# Fitting a nanobody to the strands and helix of a DUF503 protein

How do you grip a surface where oily and charged groups sit side by side? This site, on a DUF503 domain-containing protein from Bacillales, mixes leucines and aromatic rings with acidic side chains and exposed backbone. Covering the oily parts can be favorable, but any polar group stripped of water needs a new partner.

The target sequence: MMASVRCELFIYEAQSLKDKRSVLQSVLRKVRQRCNVSAAETGYQQTWQRAELSLCAVAASKKSAEAELLRALAIIDQAEAAERTLTNWEWA

The starting nanobody, 115 residues long: EVQLVESGGGLVQTGDSLRLSCAASGSTSGARYMAWFRQAPGKQRELVARVRTDGSARYADFAKVRFTISRDTAKQTVYLQMSSLRPEDTAVYYCAVIFFIGDYWGQGTQVTVSS

Structure prediction before any mutation:
């Protein structure tokens, strides 16, 4: 069973792509360490203050896959340097 | 469960100021933040500014100098004070309330800045 979510982050303090990537790598590292998910930046790669992240989880049940994604979103929302703005759920 | 009504948009001249208001009906308790977004014709919706329940505000770079977001918790209202308006600010401005899961959007108010 698979579940996926796309979300946008706004990175308030970014003054370069390097600054943005530093923030995103910190967030993605925490998500990957604490959740059984695959995650990547999938949009706005050339924009300093904006990113799209795509996350996918596989589990024995749909409910369990969704629970992993919800845990990942909670970790993302703890980031001080970024704010999750738009979130869209997708089903495979 | 939350309804949002934007007001204060209109046609203005370059250099003018304009104050947008967004009144929320229903409970905003537990919201992560309230925000203004905008969407110009043919462009994607973009964040303008957001304000958290503790009053802390953050801005997109284009808005930092010219715009101010504020919140009146008692009235459940969020404001966007816009100054030194430019034709590039022409867009539909949307108010939003963002929760951990789910978000609520107003229908938008048009701002048009002529040269």
């Amino acid at each position: 069973m698979m579940a996926s979510v796309r979300c946008e982050l706004f990175i308030y303090e970014a003054q370069s792509l390097k600054d943005k990537r530093s923030v995103l790598q910190s967030v993605l590292r925490k998500v990957r360490q604490r959740c059984n998910v695959s995650a990547a930046e999938t949009g706005y790669q050339q924009t300093w203050q904006r990113a799209e992240l795509s996350l996918c989880a596989v589990a024995a049940s749909k409910k369990s896959a969704e629970a992993e994604l919800l845990r990942a979103l909670a970790i993302i929302d703890q980031a001080e340097a970024a704010e999750r703005t738009l979130t869209n759920w997708e089903w495979a | 469960e939350v309804q949002l009504v934007e007001s204060g948009g209109g046609l203005v001249q370059t250099g003018d100021s304009l104050r947008l208001s967004c009144a929320a009906s229903g409970s905003t308790s537990g919201a992560r933040y309230m925000a203004w977004f905008r969407q110009a014709p043919g462009k994607q919706r973009e964040l303008v500014a957001r304000v958290r329940t503790d009053g802390s505000a953050r801005y997109a770079d284009f808005a930092k100098v010219r715009f101010t977001i504020s919140r009146d918790t008692a009235k459940q209202t969020v404001y966007l004070q816009m100054s030194s308006l430019r034709p590039e600010d022409t867009a539909v401005y949307y108010c939003a309330v963002i929760f951990f899961i789910g978000d609520y959007w107003g229908q938008g108010t048009q701002v048009t800045v002529s040269s």

All structures and binding outcomes here are computed, and none has been checked by experiment. Numbering runs sequentially along each chain and follows no antibody scheme.

In the starting model, the binder's CDR3 loop rests on target Leu70, Leu73 and Ala74 in a helix and on Trp89 in a strand. CDR1 and CDR2 gather around target Glu83, while CDR2 and the framework reach target Tyr12. Every replacement is in the binder, and each mutant is built from and compared with the parent sequence, the best design up to that point.

## 1. Positions 50, 100 and 101

Q: Do alanine in place of Arg50, leucine in place of Phe100 and valine in place of Ile101 improve recognition?

A: No, predicted recognition worsens sharply, and no reliable complex emerges. In the parent, Arg50 pairs with target Glu83, Phe100 lies against the helix, and Ile101 touches target Leu70 and Trp89. All three shrink together, so we cannot single out a cause.

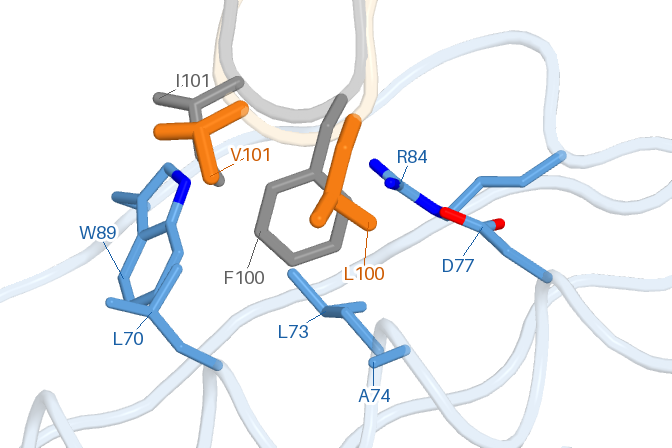
Leucine in place of Phe100 and valine in place of Ile101 near target Leu70, Leu73 and Trp89, with old side chains gray, new ones orange and target residues blue. The close-ups each come from a single predicted structure, whose polar contacts are dashed; the text goes by what most predictions agree on, which may be fewer bonds.

## 2. Position 103

Q: What is the binding consequence of asparagine in place of Asp103?

A: Enhanced binding is predicted. The aspartate only grazes the target, whereas asparagine nestles against target Leu86 and hydrogen-bonds to the backbone of Thr87. A neutral amide, able to donate hydrogen bonds, probably suits this strand better than a carboxylate. Binder Ile101 also gains a backbone hydrogen bond to target Trp89, though binder Arg50 loses its bond to target Tyr12. This mutant becomes the parent sequence.

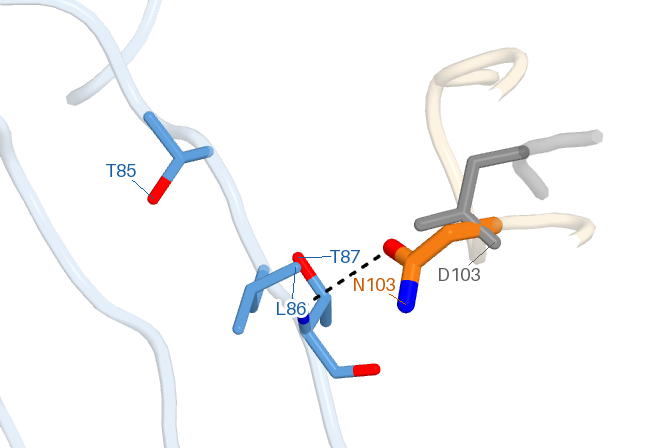
Asparagine in place of Asp103, beside target Thr85, Leu86 and Thr87.

## 3. Positions 58, 59 and 100

Q: Which is predicted to bind more strongly, the parent sequence or a mutant with tyrosine in place of Arg58, phenylalanine in place of Tyr59 and serine in place of Phe100?

A: The parent, by a wide predicted margin. The mutant finds no convincing placement. Arg58 normally leans on target Tyr12, and Tyr59 hardly engages. Small, polar serine seems a poor cover for the oily helix beneath Phe100, but it is not tested alone.

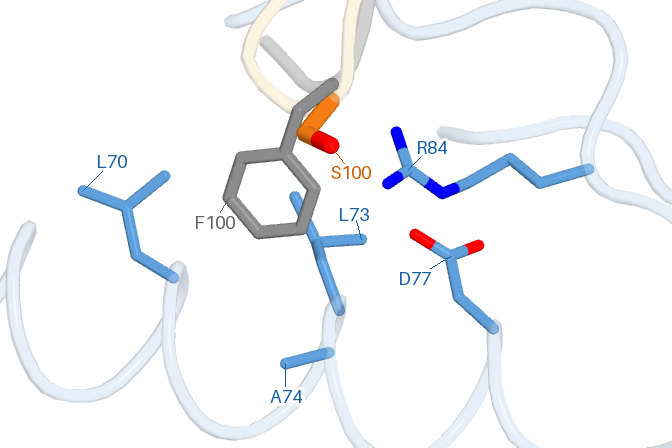
Serine in place of Phe100, with target Leu70, Leu73 and Ala74.

## 4. Positions 52 and 101

Q: Do serine in place of Arg52 and valine in place of Ile101 improve recognition?

A: No, modelled recognition worsens. Arg52's salt bridge to target Glu83 disappears, and serine makes no lasting contact. Valine merely brushes target Leu70 and Trp89, without isoleucine's backbone hydrogen bond to Trp89. Either loss could matter.

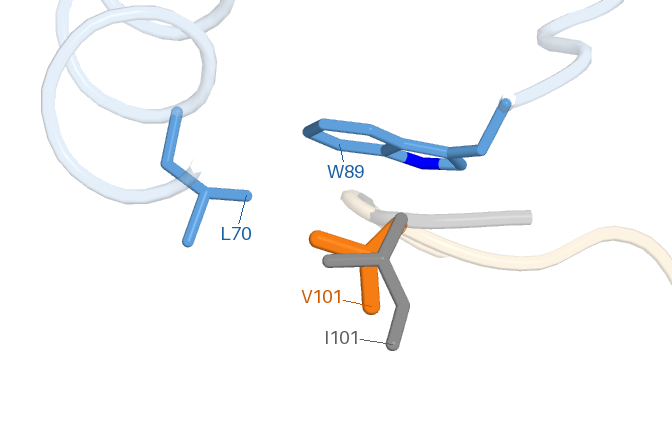
Valine in place of Ile101, near target Leu70 and Trp89.

## 5. Positions 50 and 59

Q: How do lysine in place of Arg50 and tryptophan in place of Tyr59 affect binding?

A: Predicted binding is greatly reduced, with no dependable complex. Lysine keeps the charge that Arg50 offers target Glu83 but changes its geometry, while tryptophan adds bulk where Tyr59 skims target Phe10 and Tyr12. These contacts leave the size of the drop unexplained.

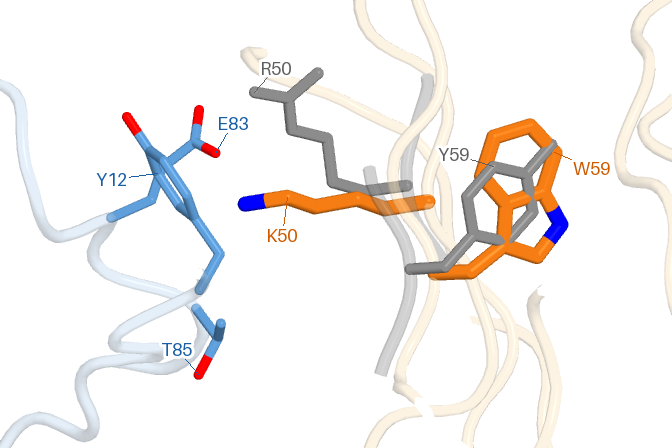
Lysine in place of Arg50 and tryptophan in place of Tyr59, with target Tyr12, Glu83 and Thr85.

## 6. Positions 58, 100 and 103

Q: How does a mutant with glycine in place of Arg58, methionine in place of Phe100 and serine in place of Asn103 rank against the parent sequence?

A: The parent is predicted to bind far more strongly. Glycine gives up most of the contact with target Tyr12. Methionine keeps target Leu73 and Ala74 but misses Leu70, and serine loses the hold on target Leu86 and Thr87. The interface thins in three places, and the costs may add up.

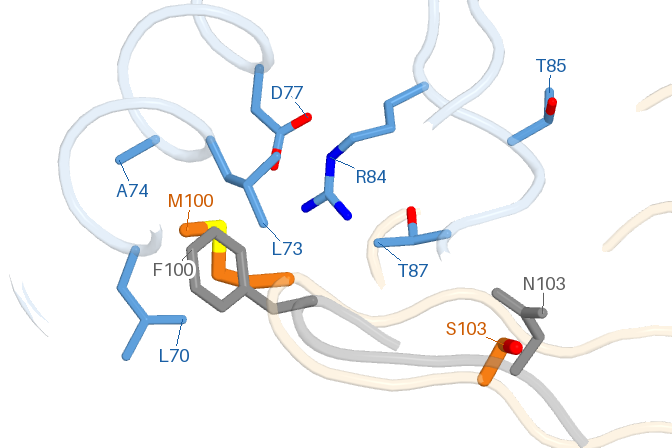
Methionine in place of Phe100 and serine in place of Asn103, with target Leu70, Leu73, Ala74 and Thr87.

## 7. Positions 33 and 52

Q: Do glutamine in place of Tyr33 and proline in place of Arg52 improve recognition?

A: No, predicted recognition is much poorer, and the binding arrangement becomes uncertain. In the parent, both residues engage target Glu83, and Tyr33 also hydrogen-bonds to the backbone of target Arg84. Removing a ring and a charge together plausibly undoes this cluster, and proline may also distort CDR2.

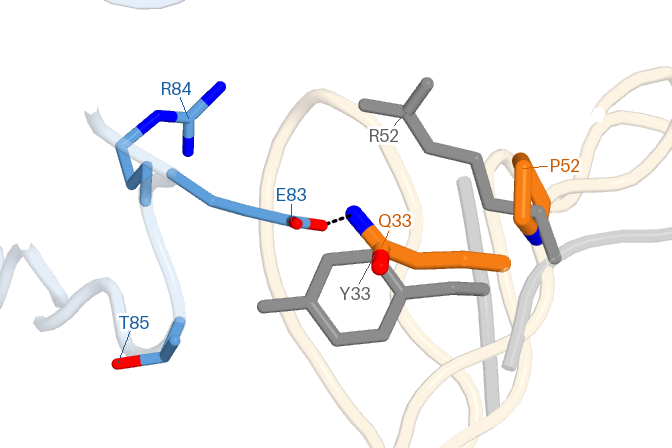
Glutamine in place of Tyr33 and proline in place of Arg52, near target Glu83 and Arg84.

## 8. Positions 32, 58 and 100

Q: What follows for binding from threonine in place of Arg32, threonine in place of Arg58 and valine in place of Phe100?

A: A large predicted reduction, with no trustworthy placement. Threonine cannot reproduce Arg32's salt bridge to target Asp77. The shorter side chains at 58 and 100 may also fall short of target Tyr12 and the helix, respectively.

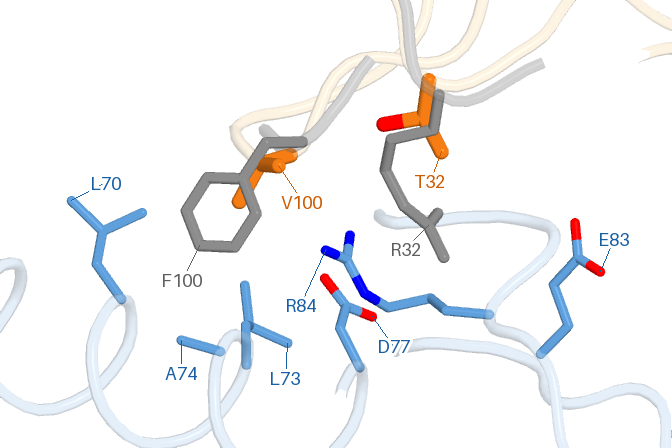
Valine in place of Phe100 and threonine in place of Arg32, with target Leu73, Asp77 and Arg84.

## 9. Positions 32, 58 and 100 again

Q: Which ranks higher, the parent sequence or a mutant with threonine in place of Arg32, histidine in place of Arg58 and tyrosine in place of Phe100?

A: The parent is predicted to be far stronger, and the mutant's position is again unresolved. Rings at 58 and 100 do not rescue it. The shared loss of Arg32's pairing with target Asp77 is one suspect, though tyrosine also brings a hydroxyl toward the oily helix.

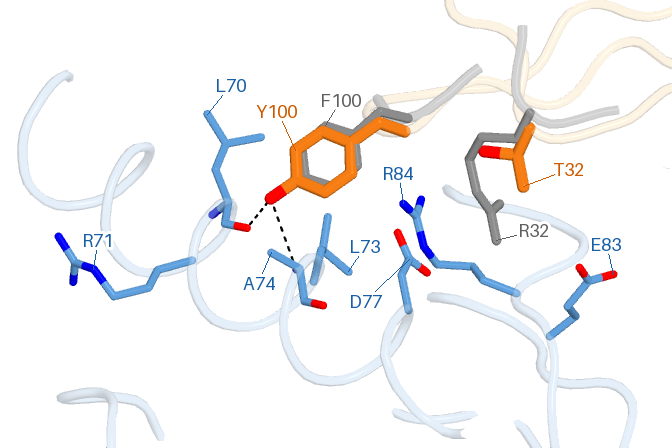
Tyrosine in place of Phe100 and threonine in place of Arg32, with target Leu70, Arg71 and Asp77.

## 10. Position 101

Q: Does proline in place of Ile101 improve recognition?

A: No, computed recognition worsens greatly. The backbone hydrogen bond to target Trp89 survives, while binder Asn103 slips off target Leu86 and binder Phe37 gains target Thr85. Such modest shifts hardly explain the result; proline's rigid ring may strain CDR3.

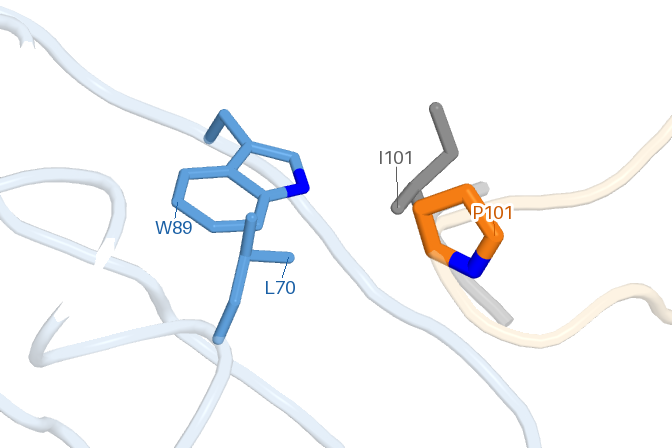
Proline in place of Ile101, beside target Leu70 and Trp89.

## 11. Positions 50 and 52

Q: What is the binding consequence of tyrosine in place of Arg50 and lysine in place of Arg52?

A: Predicted binding is essentially unaltered. Tyrosine trades the salt bridge to target Glu83 for a hydrogen bond, stays packed against it and reaches target Phe10. Lysine preserves the salt bridge from 52, and binder Arg32 adds another, so Glu83 apparently remains well served. The parent sequence stays.

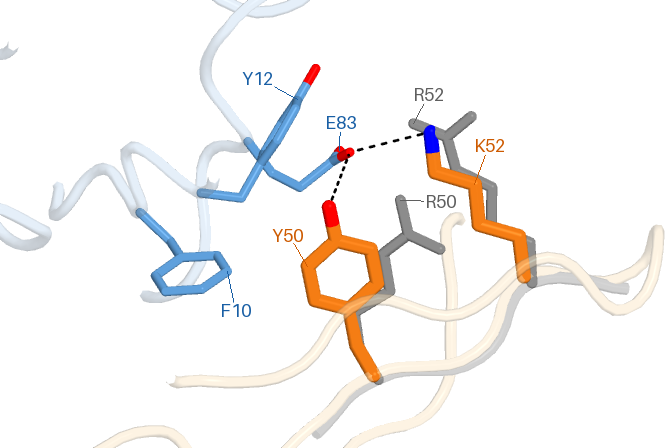
Tyrosine in place of Arg50 and lysine in place of Arg52, with target Phe10, Tyr12 and Glu83.

## 12. Position 50

Q: Which is predicted to bind more strongly, the parent sequence or a mutant with histidine in place of Arg50?

A: The parent comes out ahead in the prediction. Histidine touches target Phe10 and hydrogen-bonds to Glu83, but loses both the salt bridge and the packing against that glutamate. Since the tyrosine keeps this packing, a snug fit may matter more than charge here.

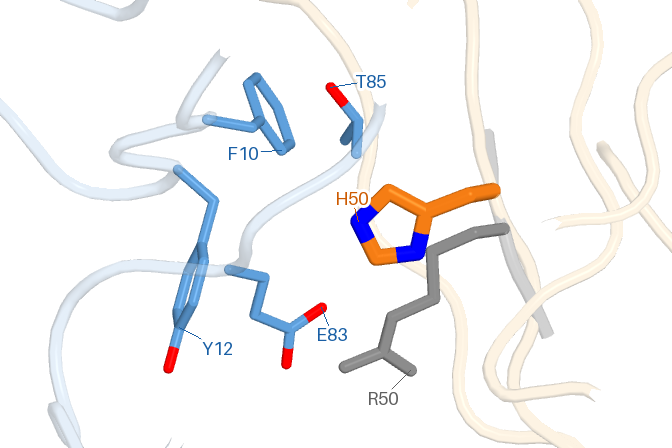
Histidine in place of Arg50, near target Phe10, Tyr12 and Glu83.

## 13. Positions 50 and 98

Q: Do leucine in place of Arg50 and alanine in place of Ile98 improve recognition?

A: Yes, predicted recognition improves. Leucine fits against target Phe10 and Glu83, while binder Arg32 picks up a salt bridge to that glutamate. Alanine gives up a faint touch on target Thr85, which binder Phe37 and Leu47 now contact. Better nonpolar packing may outweigh Asn103's lost contacts with target Leu86 and Thr87, although neither replacement is tested alone. Both carry forward.

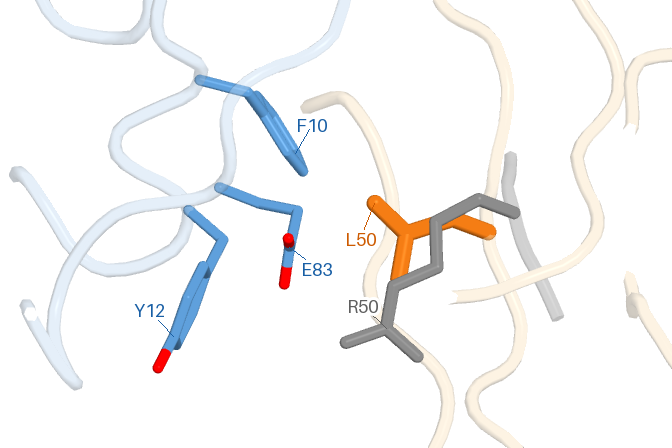
Leucine in place of Arg50, with target Phe10, Tyr12 and Glu83.

## 14. Positions 58, 59 and 100

Q: How do isoleucine in place of Arg58, arginine in place of Tyr59 and leucine in place of Phe100 affect binding?

A: Modelled binding is enhanced. Isoleucine touches both target Phe10 and Tyr12, where Arg58 reaches only Tyr12, and Arg59 stays peripheral. Leucine keeps phenylalanine's helix contacts and its backbone hydrogen bond to target Arg84. Binder Asp61 lets go of target Gln49, but binder Ile101 settles onto target Leu70. Fuller coverage of oily surface may explain the gain, and all three replacements join the parent sequence.

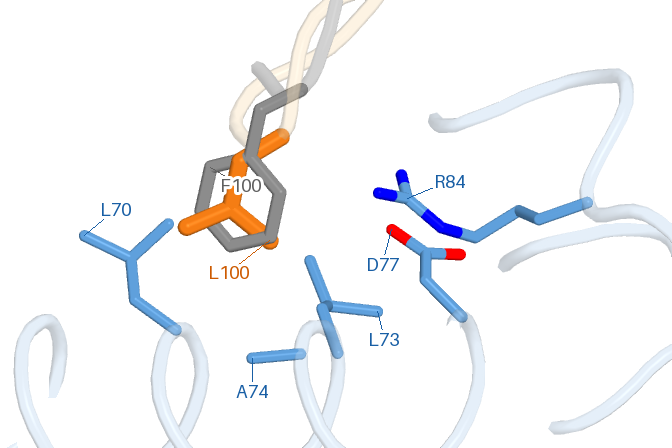
Leucine in place of Phe100, with target Leu70, Leu73, Ala74 and Arg84.

## 15. Position 59

Q: How does lysine in place of Arg59 rank against the parent sequence?

A: They look equivalent in the prediction. Both side chains are positive and only graze target Phe10, so the interface probably has little means of telling them apart. Arg59 stays.

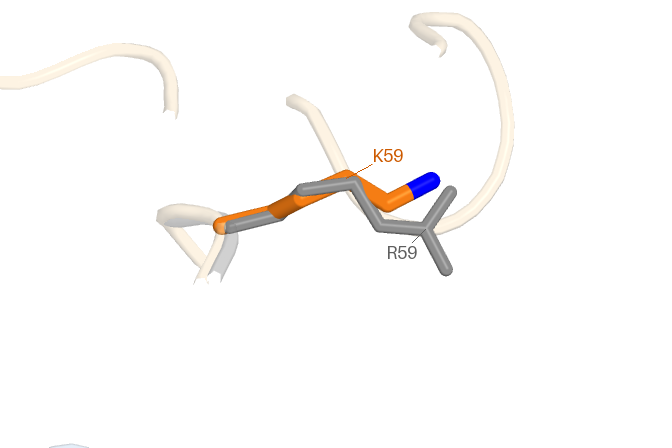
Lysine in place of Arg59, with no target residue near enough to draw.

## 16. Position 100

Q: Does glutamate in place of Leu100 improve recognition?

A: No, predicted recognition worsens. The backbone hydrogen bond to target Arg84 remains, but the packing against target Leu70, Leu73 and Ala74 is gone. A carboxylate is costly to bury, and target Asp77 nearby may repel it.

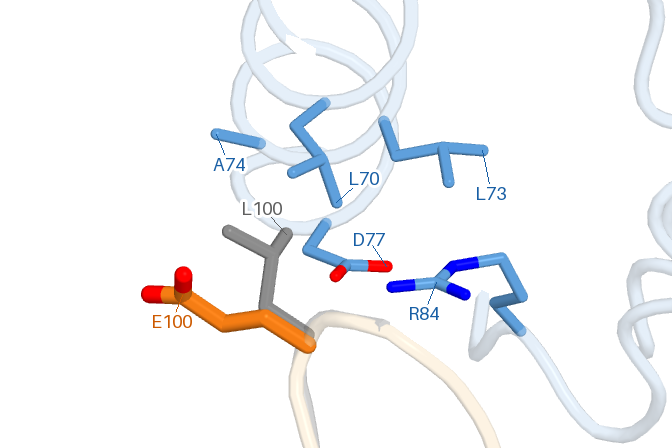
Glutamate in place of Leu100, near target Leu70, Leu73, Ala74 and Asp77.

## 17. Positions 50 and 52

Q: What is the binding consequence of asparagine in place of Leu50 and tryptophan in place of Arg52?

A: Predicted binding falls steeply, leaving no credible complex. Both parent residues contact target Glu83. Asparagine makes a packing position polar, and tryptophan swaps a charge partner for bulk, so either could be responsible.

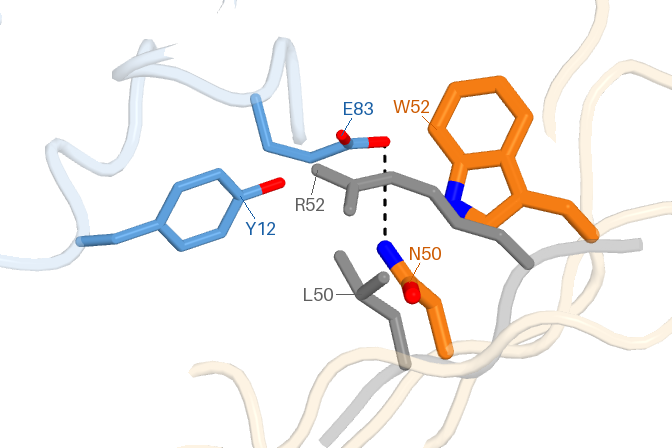
Tryptophan in place of Arg52 and asparagine in place of Leu50, with target Tyr12 and Glu83.

## What this target wants

The best design is mutant 14, which has a confidently modelled interface and is predicted to bind far better than the start. It carries the replacements Leu50, Ile58, Arg59, Ala98, Leu100 and Asn103.

Its sequence: EVQLVESGGGLVQTGDSLRLSCAASGSTSGARYMAWFRQAPGKQRELVALVRTDGSAIRADFAKVRFTISRDTAKQTVYLQMSSLRPEDTAVYYCAVAFLIGNYWGQGTQVTVSS

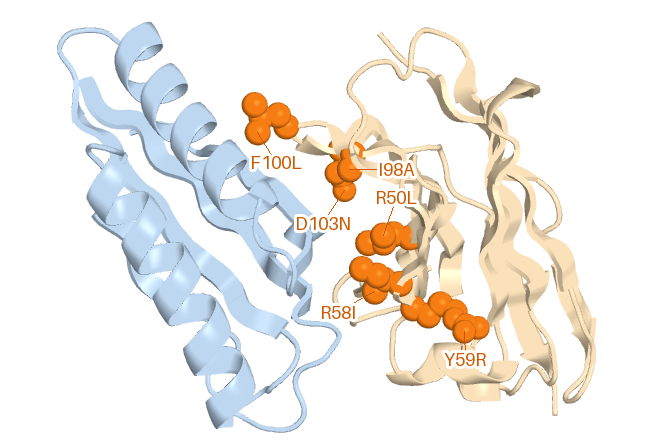
The whole final complex, with the target pale blue, the binder pale orange and side chains that differ from the start as orange spheres.

The predictions favor hydrophobic side chains over two patches. Binder Leu100 and Ile101 cover the target helix and Trp89, each adding a backbone hydrogen bond. Binder Leu47 and Ile58 cover the aromatic patch formed by target Phe10 and Tyr12, with Leu50 nearby against Glu83.

Around the acidic groups, they favor keeping binder Arg32 for target Asp77 and Glu83, a positive side chain at 52 for Glu83, and Tyr33 for Glu83 and the Arg84 backbone. Much of this evidence comes from combined replacements. Along the target strand, binder Phe37 and Trp105 pack against Leu86, and position 103 prefers a neutral amide to aspartate, ending with a hydrogen bond to the target's Thr85 backbone. Position 59 accepts arginine or lysine.

The clearest things to avoid, by these predictions, are glutamate at 100, proline at 101 and histidine at 50. Every mutant that removes the positive charge at 32 or 52 also fares worse, though always alongside other changes.